A glycine in the loop just beyond a helix marks the middle of the site on this target, a bifunctional 4-hydroxy-2-oxoglutarate aldolase/2-dehydro-3-deoxy-phosphogluconate aldolase from Actinomycetota. The binder is a nanobody, numbered sequentially along its chain.

Target sequence: MIDLRTIAILRDFGPERSRTYAERCWAAGMDLVEVPVQGEAGWSSLEAVADAAAGRAFGAGTVLSTDDAKHAIDLGASVLISPGTDPIILELAASRGVVALPGVMTPSDVSVAVQHGVGAVKLFPASVVGPAWISALSGPFPGVGVVAVGGIGIGNAADYLRAGAVGVGFGGSVVELLETEDPADVVAGLHGLIRPPR

Starting nanobody: EVQLVESGGGLVQAGGSLRLSCAASGSIDNVLGVGWYRQAPGKQRVVVASIFPGGTLYYSNSVKGRFTISRDNAKNTVYLQMNSLKPEDTAVYYCWLRKGYFSAYWGQGTQVTVSS

Predicted complex (target, then binder):
């Protein structure tokens, strides 16, 4: 069973730094390491994280085609993350027993995702719309979890979780989180703000 | 773990009716979603009807007005009443249930065949 309360997004780190940072993110107790798959460098980075995973959860980000999705699944990714909502990718993930986390910004995007059986969506970019978007979604879509991604850091992650997000994703700000005195304590604190499903 | 077992499928003439049942091994109260998907030959599995928290119902456009989803929480059972069946409703029908945001449980499927 996969949880996505905290996601580390290791964009443009390259294979060696991705491996190193993935180990630190897992050691801090983050639920998922995500590697965006853009270009050969992105794929090399995902391969490095996959090689280091040893049963720990990782996912592919910026999945925009079924070829990318299949390739990531073949490398052992257990989560496919996309900037938008593409029913073909959602259906592929479901058929392969892999979690899909589609990006949304509108209720229409959410409706499409729900129609294809997802239980959670990625609000991206979250800081552009703010945590009030998450609170508002719970009225018409009470069974849908929201993972807030984009512009999230230590300073605002709690705001999104208190507004009802079931997870947050850290892009470049993950480095700042790992440089705190006790990254594991920061992660545990964030996990403690997440309400269980009703 | 929750196990889901579908029943009620079969062969029926166009215009006919069938009632599908899905027995869950655990409580279906307070789930994040429960319902029916179907997979037609050569196609991907798609949603037919779902029940969400608060009793909100969803029906795909192709079945709205013809199919009715319901549940009996005391029996941990979900039903799909299918009326005015058409040949395009031919598919394997799967029960699904979601307790967490990131994974779901699926039944083994039951075949529905609608002859013209």
């Amino acid at each position: 069973m996969i949880d996505l309360r905290t996601i580390a997004i290791l964009r443009d780190f390259g294979p060696e730094r991705s491996r190193t940072y993935a180990e630190r993110c897992w050691a801090a107790g983050m639920d998922l390491v995500e590697v965006p798959v853009q270009g050969e460098a992105g794929w090399s980075s995902l391969e490095a994280v996959a090689d280091a995973a040893a049963g720990r959860a990782f996912g592919a980000g910026t999945v925009l085609s079924t070829d990318d999705a299949k390739h990531a699944i073949d490398l052992g990714a257990s989560v496919l993350i996309s900037p938008g909502t593409d029913p073909i990718i959602l259906e592929l993930a479901a058929s392969r027993g892999v979690v899909a986390l589609p990006g949304v910004m509108t209720p229409s995007d959410v409706s499409v995702a729900v129609q294809h059986g997802v239980g959670a969506v990625k609000l991206f970019p979250a800081s552009v719309v703010g945590p009030a978007w998450i609170s508002a979604l719970s009225g018409p879509f009470p069974g849908v979890g929201v993972v807030a991604v984009g512009g999230i850091g230590i300073g605002n992650a709690a705001d999104y979780l208190r507004a009802g997000a079931v997870g947050v994703g850290f892009g470049g700000s993950v480095v700042e989180l790992l440089e705190t005195e006790d990254p594991a304590d920061v992660v545990a604190g964030l996990h403690g703000l997440i309400r269980p499903p009703r | 773990e929750v196990q889901l077992v579908e029943s009620g499928g079969g062969l029926v003439q166009a215009g006919g009716s069938l009632r599908l049942s899905c027995a869950a091994s655990g409580s279906i109260d307070n789930v994040l979603g429960v319902g029916w998907y179907r997979q037609a030959p050569g196609k991907q599995r798609v949603v037919v009807a779902s029940i969400f928290p608060g009793g909100t119902l969803y029906y795909s456009n192709s079945v709205k007005g013809r199919f009715t989803i319901s549940r009996d929480n005391a029996k941990n059972t979900v039903y799909l009443q299918m009326n005015s069946l058409k040949p395009e409703d031919t598919a394997v029908y799967y029960c699904w249930l979601r307790k967490g945001y990131f994974s779901a449980y699926w039944g083994q499927g039951t075949q529905v065949t609608v002859s013209s």

All structures and effects described here are computational predictions, and none has been confirmed by experiment.

That glycine, Gly117, accepts backbone hydrogen bonds from the nanobody's Tyr37 and Arg98. Framework residues meet the target's helices at Glu91, Gln115 and His116, while CDR2 reaches Val114, Gln115 and Gly143. CDR3 lies by Ala120 and the target's N-terminus, and CDR1 by its C-terminus.

## Variant 1: R98K

R98K is predicted to impair binding relative to the starting design. The CDR3 residue Arg98 hydrogen-bonds to the backbone of target Gly117 and lies along Val118 and Gly119. With lysine, the nanobody cannot be placed reliably. Since the charge is preserved, this pose probably depends on arginine's reach and flat guanidinium group. Arg98 is kept.

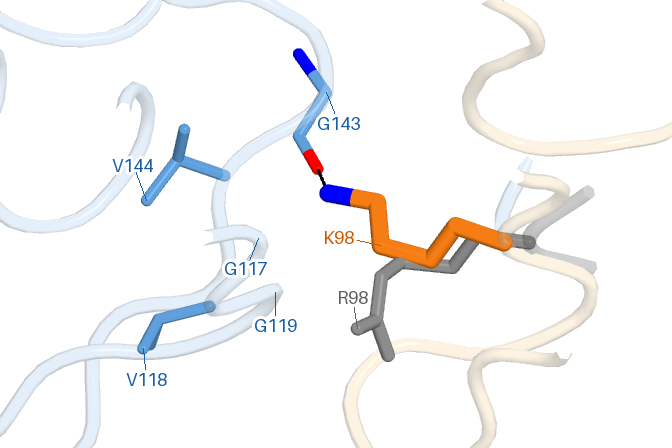
R98K beside target Gly117, Val118 and Gly119, with the old side chain in gray, the new one in orange and target residues in blue. Dashes in these pictures mark polar contacts in a single prediction; the discussion ignores those that don't recur across predictions.

## Variant 2: R98G

R98G gives a much poorer predicted binder, and the starting design stands. Glycine leaves no side chain to reach target Gly117 to Gly119, and the complex is again uncertain. The greater penalty may reflect the loss of contact surface that lysine could still offer, along with a more flexible CDR3.

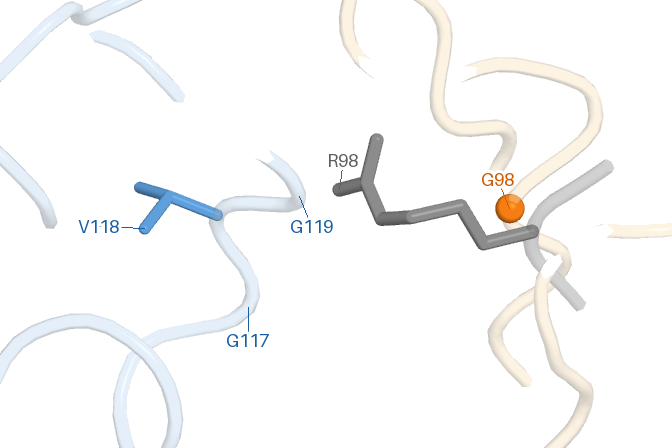
R98G with target Gly117, Val118 and Gly119.

## Variant 3: N30Y/P53W

Together, N30Y/P53W are predicted to be damaging and are dropped. Asn30 in CDR1 only grazes target Arg198, while Pro53 in CDR2 rests against Gly143. No dependable arrangement emerges with the aromatic replacements. Their bulk may crowd this edge of the site, but neither can be blamed individually.

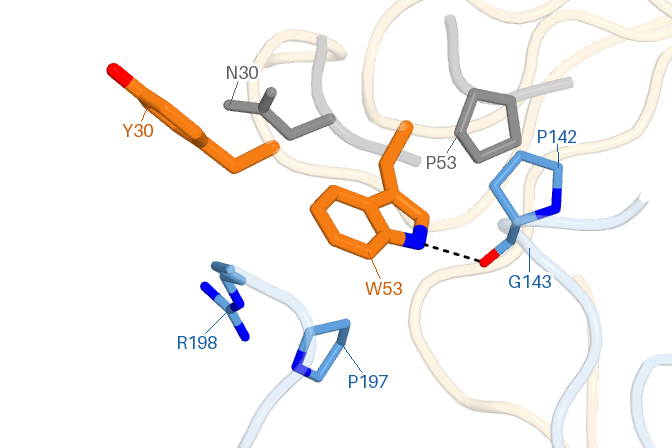
N30Y/P53W with target Pro142, Gly143, Pro197 and Arg198.

## Variant 4: L32H/F102V

L32H/F102V is predicted to impair binding severely, so neither substitution is retained. Leu32 in CDR1 leans on target Pro197, and Phe102 in CDR3 sits among Asp3, Leu4, Ala120, Val147 and Val166. The variant's position on the target is unresolved. Valine would underfill that largely nonpolar patch, and histidine is a more polar partner for proline, so both could contribute.

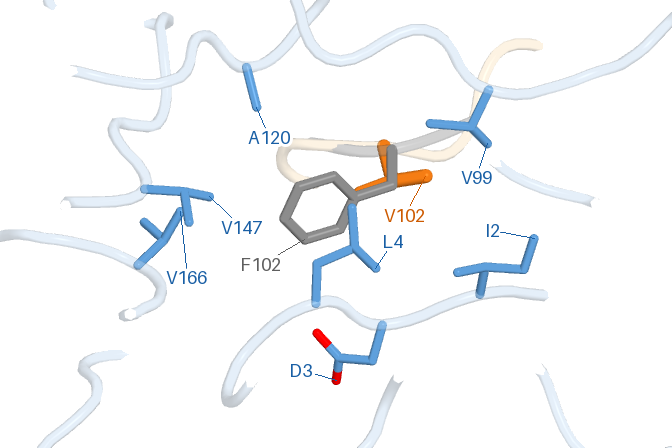
F102V, with the variant laid onto the earlier pose, among target Leu4, Ala120, Val147 and Val166.

## Variant 5: N30S

N30S is predicted to be tolerated, with essentially no change. Serine brushes target Arg198 just as asparagine does, suggesting that small polar residues are interchangeable at this peripheral contact. With nothing gained, the starting design remains the best design so far.

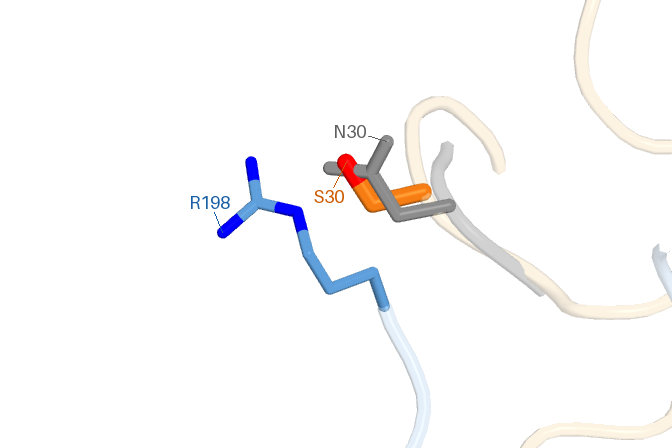
N30S next to target Arg198.

## Variant 6: L32D

The L32D variant is a poorer predicted binder and is set aside. Leucine offers a hydrocarbon surface to the ring of target Pro197, whereas aspartate yields no well-defined complex. A short, charged side chain is probably costly to shield from water here, even with Arg198 nearby.

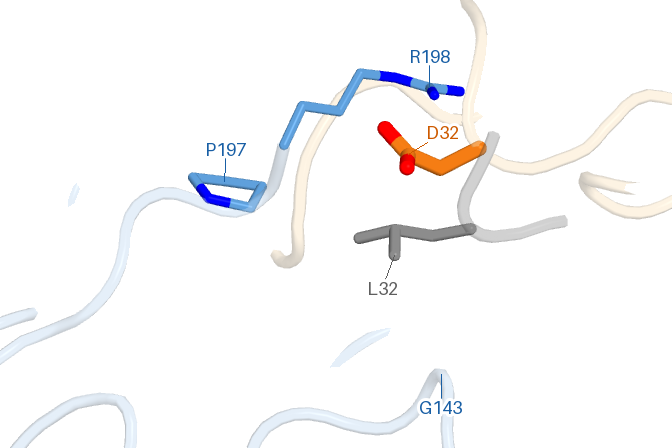
L32D with target Gly143, Pro197 and Arg198.

## Variant 7: N30D/P53T

N30D/P53T is predicted to improve binding and becomes the best design so far. Thr53 keeps the contact with target Gly143 and adds Pro142. Asp30 complements Arg198 in charge, although their contact remains marginal. The framework also engages more closely: Gln44 meets target Leu92, Val46 meets Glu91, and Arg45 forms a backbone hydrogen bond with Ser95. Removing proline may let CDR2 settle differently, but the two substitutions' effects cannot be separated.

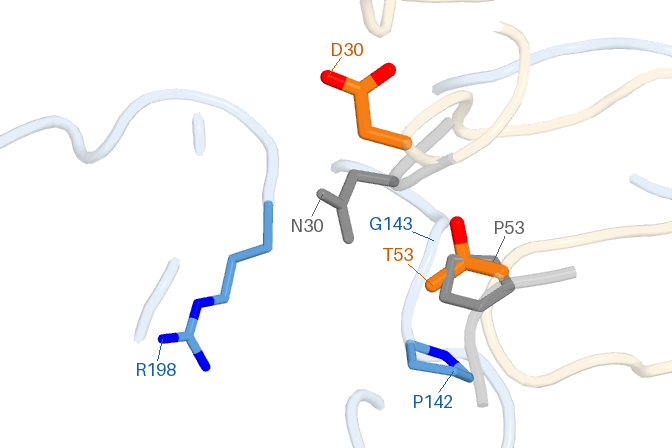
N30D/P53T with target Pro142, Gly143 and Arg198.

## Variant 8: F52W

Adding F52W makes a better predicted binder, and it is carried forward. In CDR2, Phe52 contacts only target Val114, whereas Trp52 also covers Gly117 and Gly119. Glycines leave the backbone exposed, a surface that plausibly suits the broad, flat indole ring. The nanobody's Tyr101 gives up its contact with Gly119, apparently an affordable exchange.

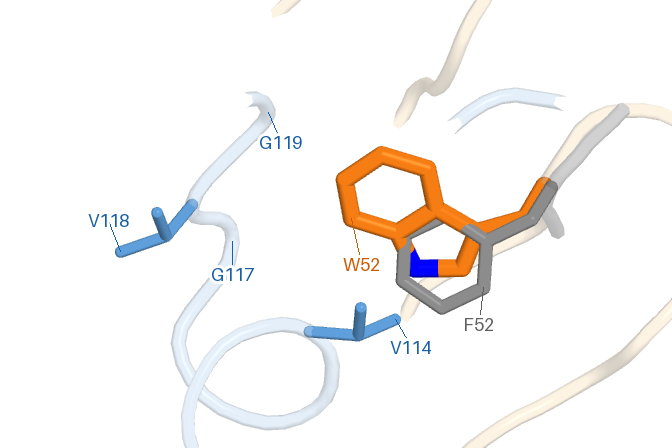
F52W with target Val114, Gly117, Val118 and Gly119.

## Variant 9: S103E

S103E is predicted to be damaging, and serine stays. Ser103 in CDR3 lies against target Met1 and hydrogen-bonds to the backbone of Ile2. Glutamate loses that bond and only skims Met1, suggesting that the N-terminus suits a short hydrogen-bond donor. Elsewhere, Tyr37 bonds to target Gly117 and Tyr101 regains Gly119, but the nanobody loses its contacts from Leu32 to Pro197, Tyr37 to Ala94 and Arg45 to the Ser95 backbone.

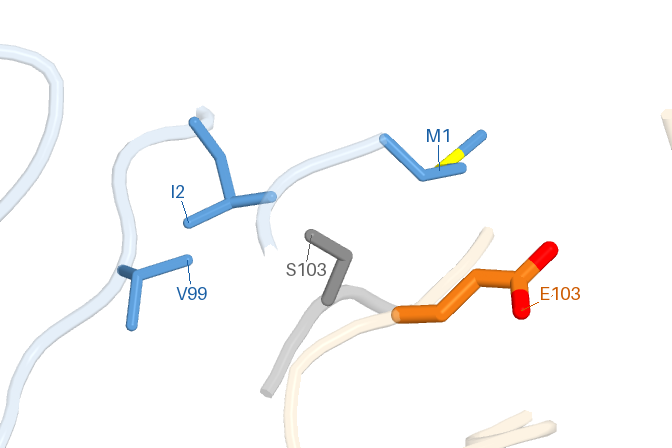
S103E with target Met1, Ile2 and Val99.

## Variant 10: L32T/W52L

Predicted binding is impaired by L32T/W52L, and both are discarded. Thr32 leaves target Pro197 and only grazes Arg198. Leu52 keeps a faint contact with Val114 and uncovers both glycines. In CDR3, Tyr101 loses its backbone bond to target Ala120, and Phe102 slips from Asp3 and Val147 toward Val99. A new Arg98 bond to the Val118 backbone and Tyr101's return to Gly119 evidently do not compensate. Either smaller side chain could cause this shift.

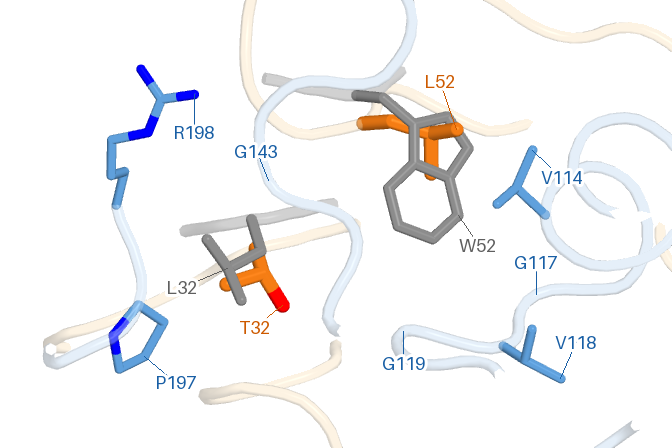
L32T/W52L with target Val114, Gly117, Gly119, Pro197 and Arg198.

## Variant 11: L32P/Y58T

L32P/Y58T produces a far poorer predicted binder and is not adopted. Pro32 contacts target Gly143 instead of Pro197, while Thr58 in CDR2 still meets Gln115, as the larger tyrosine does. Arg98 no longer lies along target Val118 and Gly119, and Ser103 yields its Met1 contact as Lys99 gains one. Proline may reshape CDR1 and disturb neighboring CDR3, though losing the tyrosine ring could matter too.

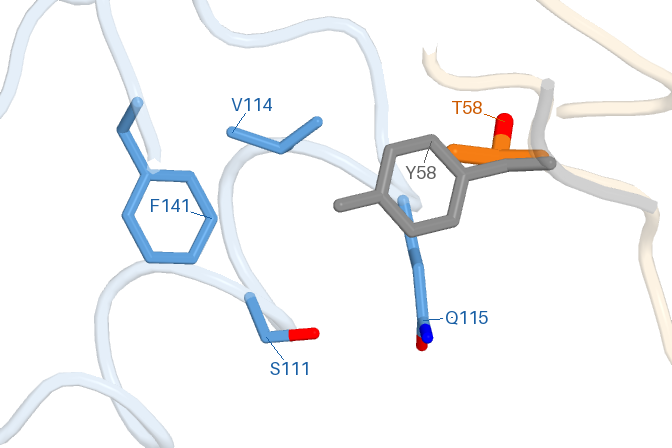
Y58T with target Ser111, Val114, Gln115 and Phe141.

## Variant 12: R98Q/F102W

R98Q/F102W is predicted to be tolerated, about level with the best design so far, which it does not replace. The nanobody, however, adopts a different pose. Trp102 contacts target Ile9, Arg11, Phe124 and Gly171, away from the Phe102 patch, and Gln98 lightly touches Gly172 and Ser173 instead of bonding to Gly117. The result therefore does not show that either substitution fits the original site.

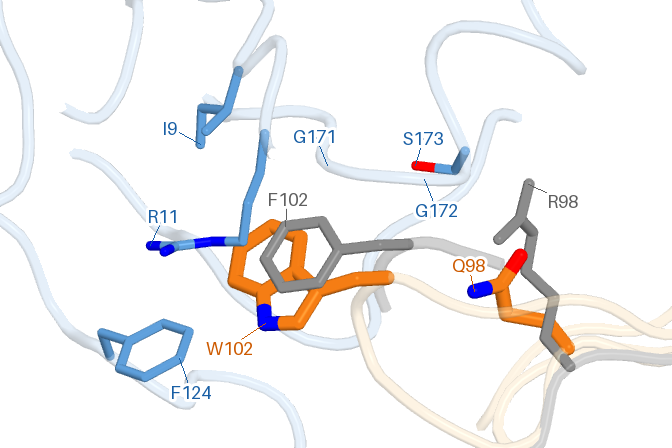
R98Q/F102W, with the old binder laid onto the new pose, near target Ile9, Arg11, Phe124 and Gly171 to Ser173.

## Variant 13: D30E/Y58R

The pair D30E/Y58R is predicted to be highly damaging and is rejected. Glu30 remains at the fringe of target Arg198, while Arg58 contacts Val114 in place of tyrosine's partner, Gln115. The nanobody's Gln44 loses Leu92, Arg45 loses its bond to Ser95, and Arg98 loses Val118. Y58R is the likelier cause, since it trades a ring for a flexible, charged chain, but it is not tested alone.

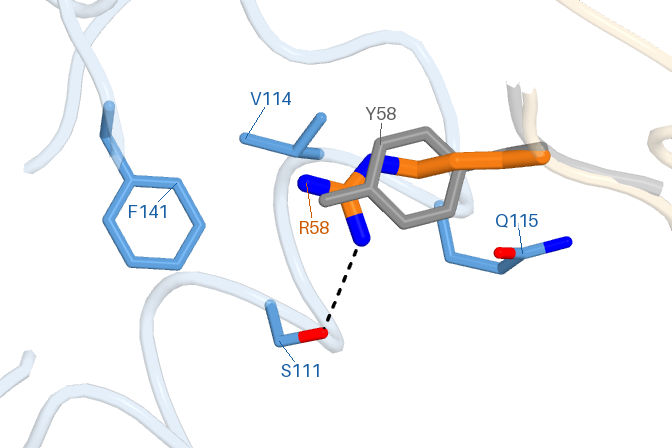
Y58R with target Ser111, Val114, Gln115 and Phe141.

## Variant 14: Y101V/Y105L

With Y101V/Y105L, binding is predicted to be greatly impaired, so both CDR3 tyrosines are kept. Val101 preserves the backbone hydrogen bond to target Ala120 and the Gly145 contact, but no longer reaches Val144, Val166 or Pro197. Leu105 makes no lasting contact where Tyr105 meets Met1. Leu32 also parts from target Pro197, and Gln44 from Leu92. The backbone bond alone seems insufficient without the surrounding aromatic contacts.

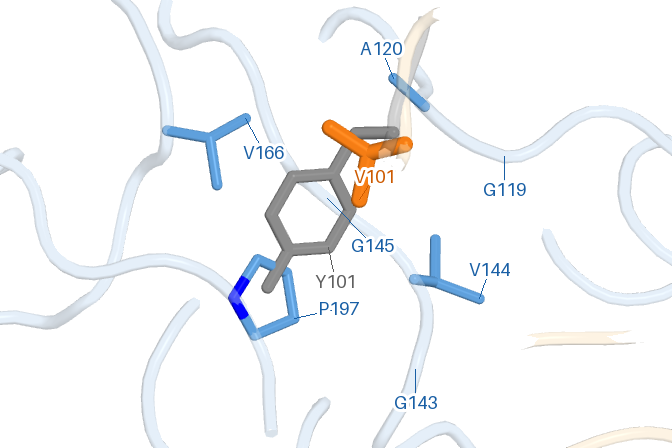
Y101V with target Ala120, Val144, Gly145, Val166 and Pro197.

## Variant 15: T53K/A104P

T53K/A104P is predicted to be advantageous, and both substitutions join the best design so far. Lys53 contacts target Pro142 and Gly143, as threonine does. Pro104 in CDR3 lightly touches Met1, where alanine has no persistent contact. These small differences do not explain the gain. Proline may stiffen CDR3, or lysine's aliphatic stem may lie better along the target loop.

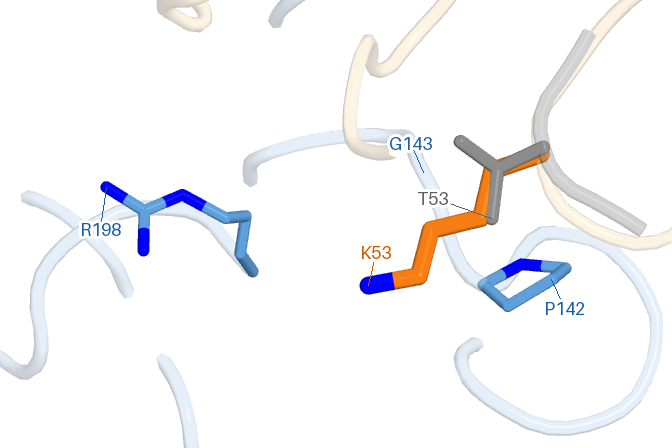
T53K with target Pro142, Gly143 and Arg198.

## Variant 16: Y58Q/Y101E

Y58Q/Y101E is a much poorer predicted binder and is not kept. Tyr58 rests on target Gln115, while Tyr101 bonds to the Ala120 backbone and covers Val144, Gly145, Val166 and Pro197. Without both rings, no credible complex is obtained. Glutamate would bring a charge into nonpolar surroundings, a plausible penalty that cannot be separated from the change at position 58.

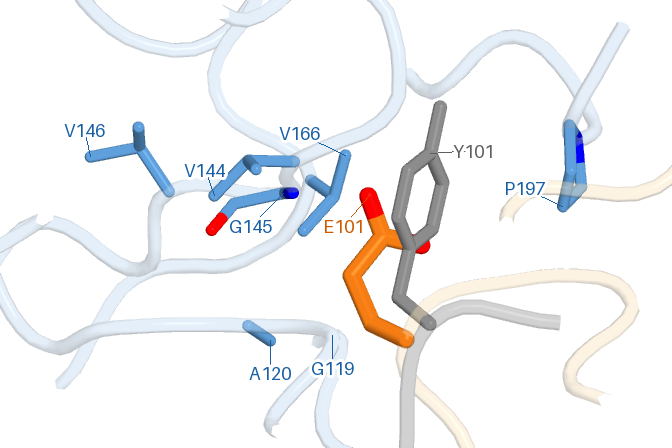
Y101E, with the variant laid onto the earlier pose, among target Ala120, Val144, Gly145, Val166 and Pro197.

## The resulting design and its site

The best design overall is variant 15, carrying N30D/F52W/P53K/A104P relative to the start. It is a far better predicted binder than the starting nanobody, and its interface is modelled with confidence.

Final nanobody: EVQLVESGGGLVQAGGSLRLSCAASGSIDDVLGVGWYRQAPGKQRVVVASIWKGGTLYYSNSVKGRFTISRDNAKNTVYLQMNSLKPEDTAVYYCWLRKGYFSPYWGQGTQVTVSS

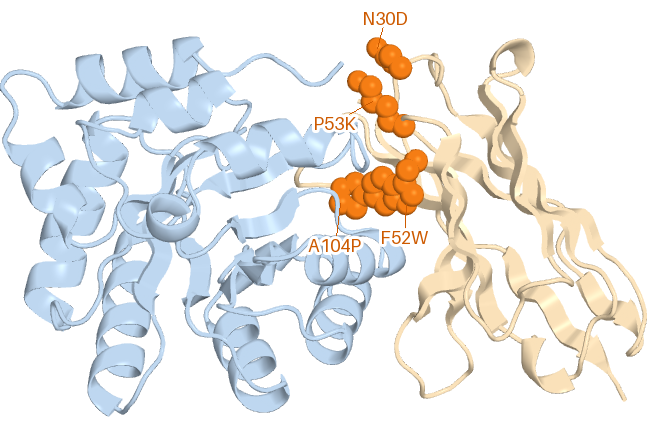
The whole final complex, with the target in pale blue, the nanobody in pale orange and side chains that differ from the start as orange spheres.

The predictions favor a binder that pairs hydrogen bonds to the target's backbone with broad nonpolar cover. In this pose, the nanobody's Arg98 bonds to target Gly117, Ser103 to Ile2, and the Tyr101 backbone to Ala120. Tryptophan suits binder position 52, over target Val114, Gly117 and Gly119, and is the only gain traced to a single substitution. Tyr101 and Phe102 cover the hydrophobic patch around target Val166, Leu32 meets Pro197, Tyr58 meets Gln115 and Tyr105 meets Met1, although the evidence for these aromatic residues comes from paired substitutions. Framework Tyr37 and Gln44 to Val47 support the interface along the target's helices.

The edges appear more permissive: the better designs have aspartate at binder position 30, threonine or lysine at 53, and alanine or proline at 104. The predictions argue against shortening Arg98, placing acidic residues at 32 or 103, adding bulky rings at both 30 and 53, or exchanging the interface aromatics for smaller or charged side chains.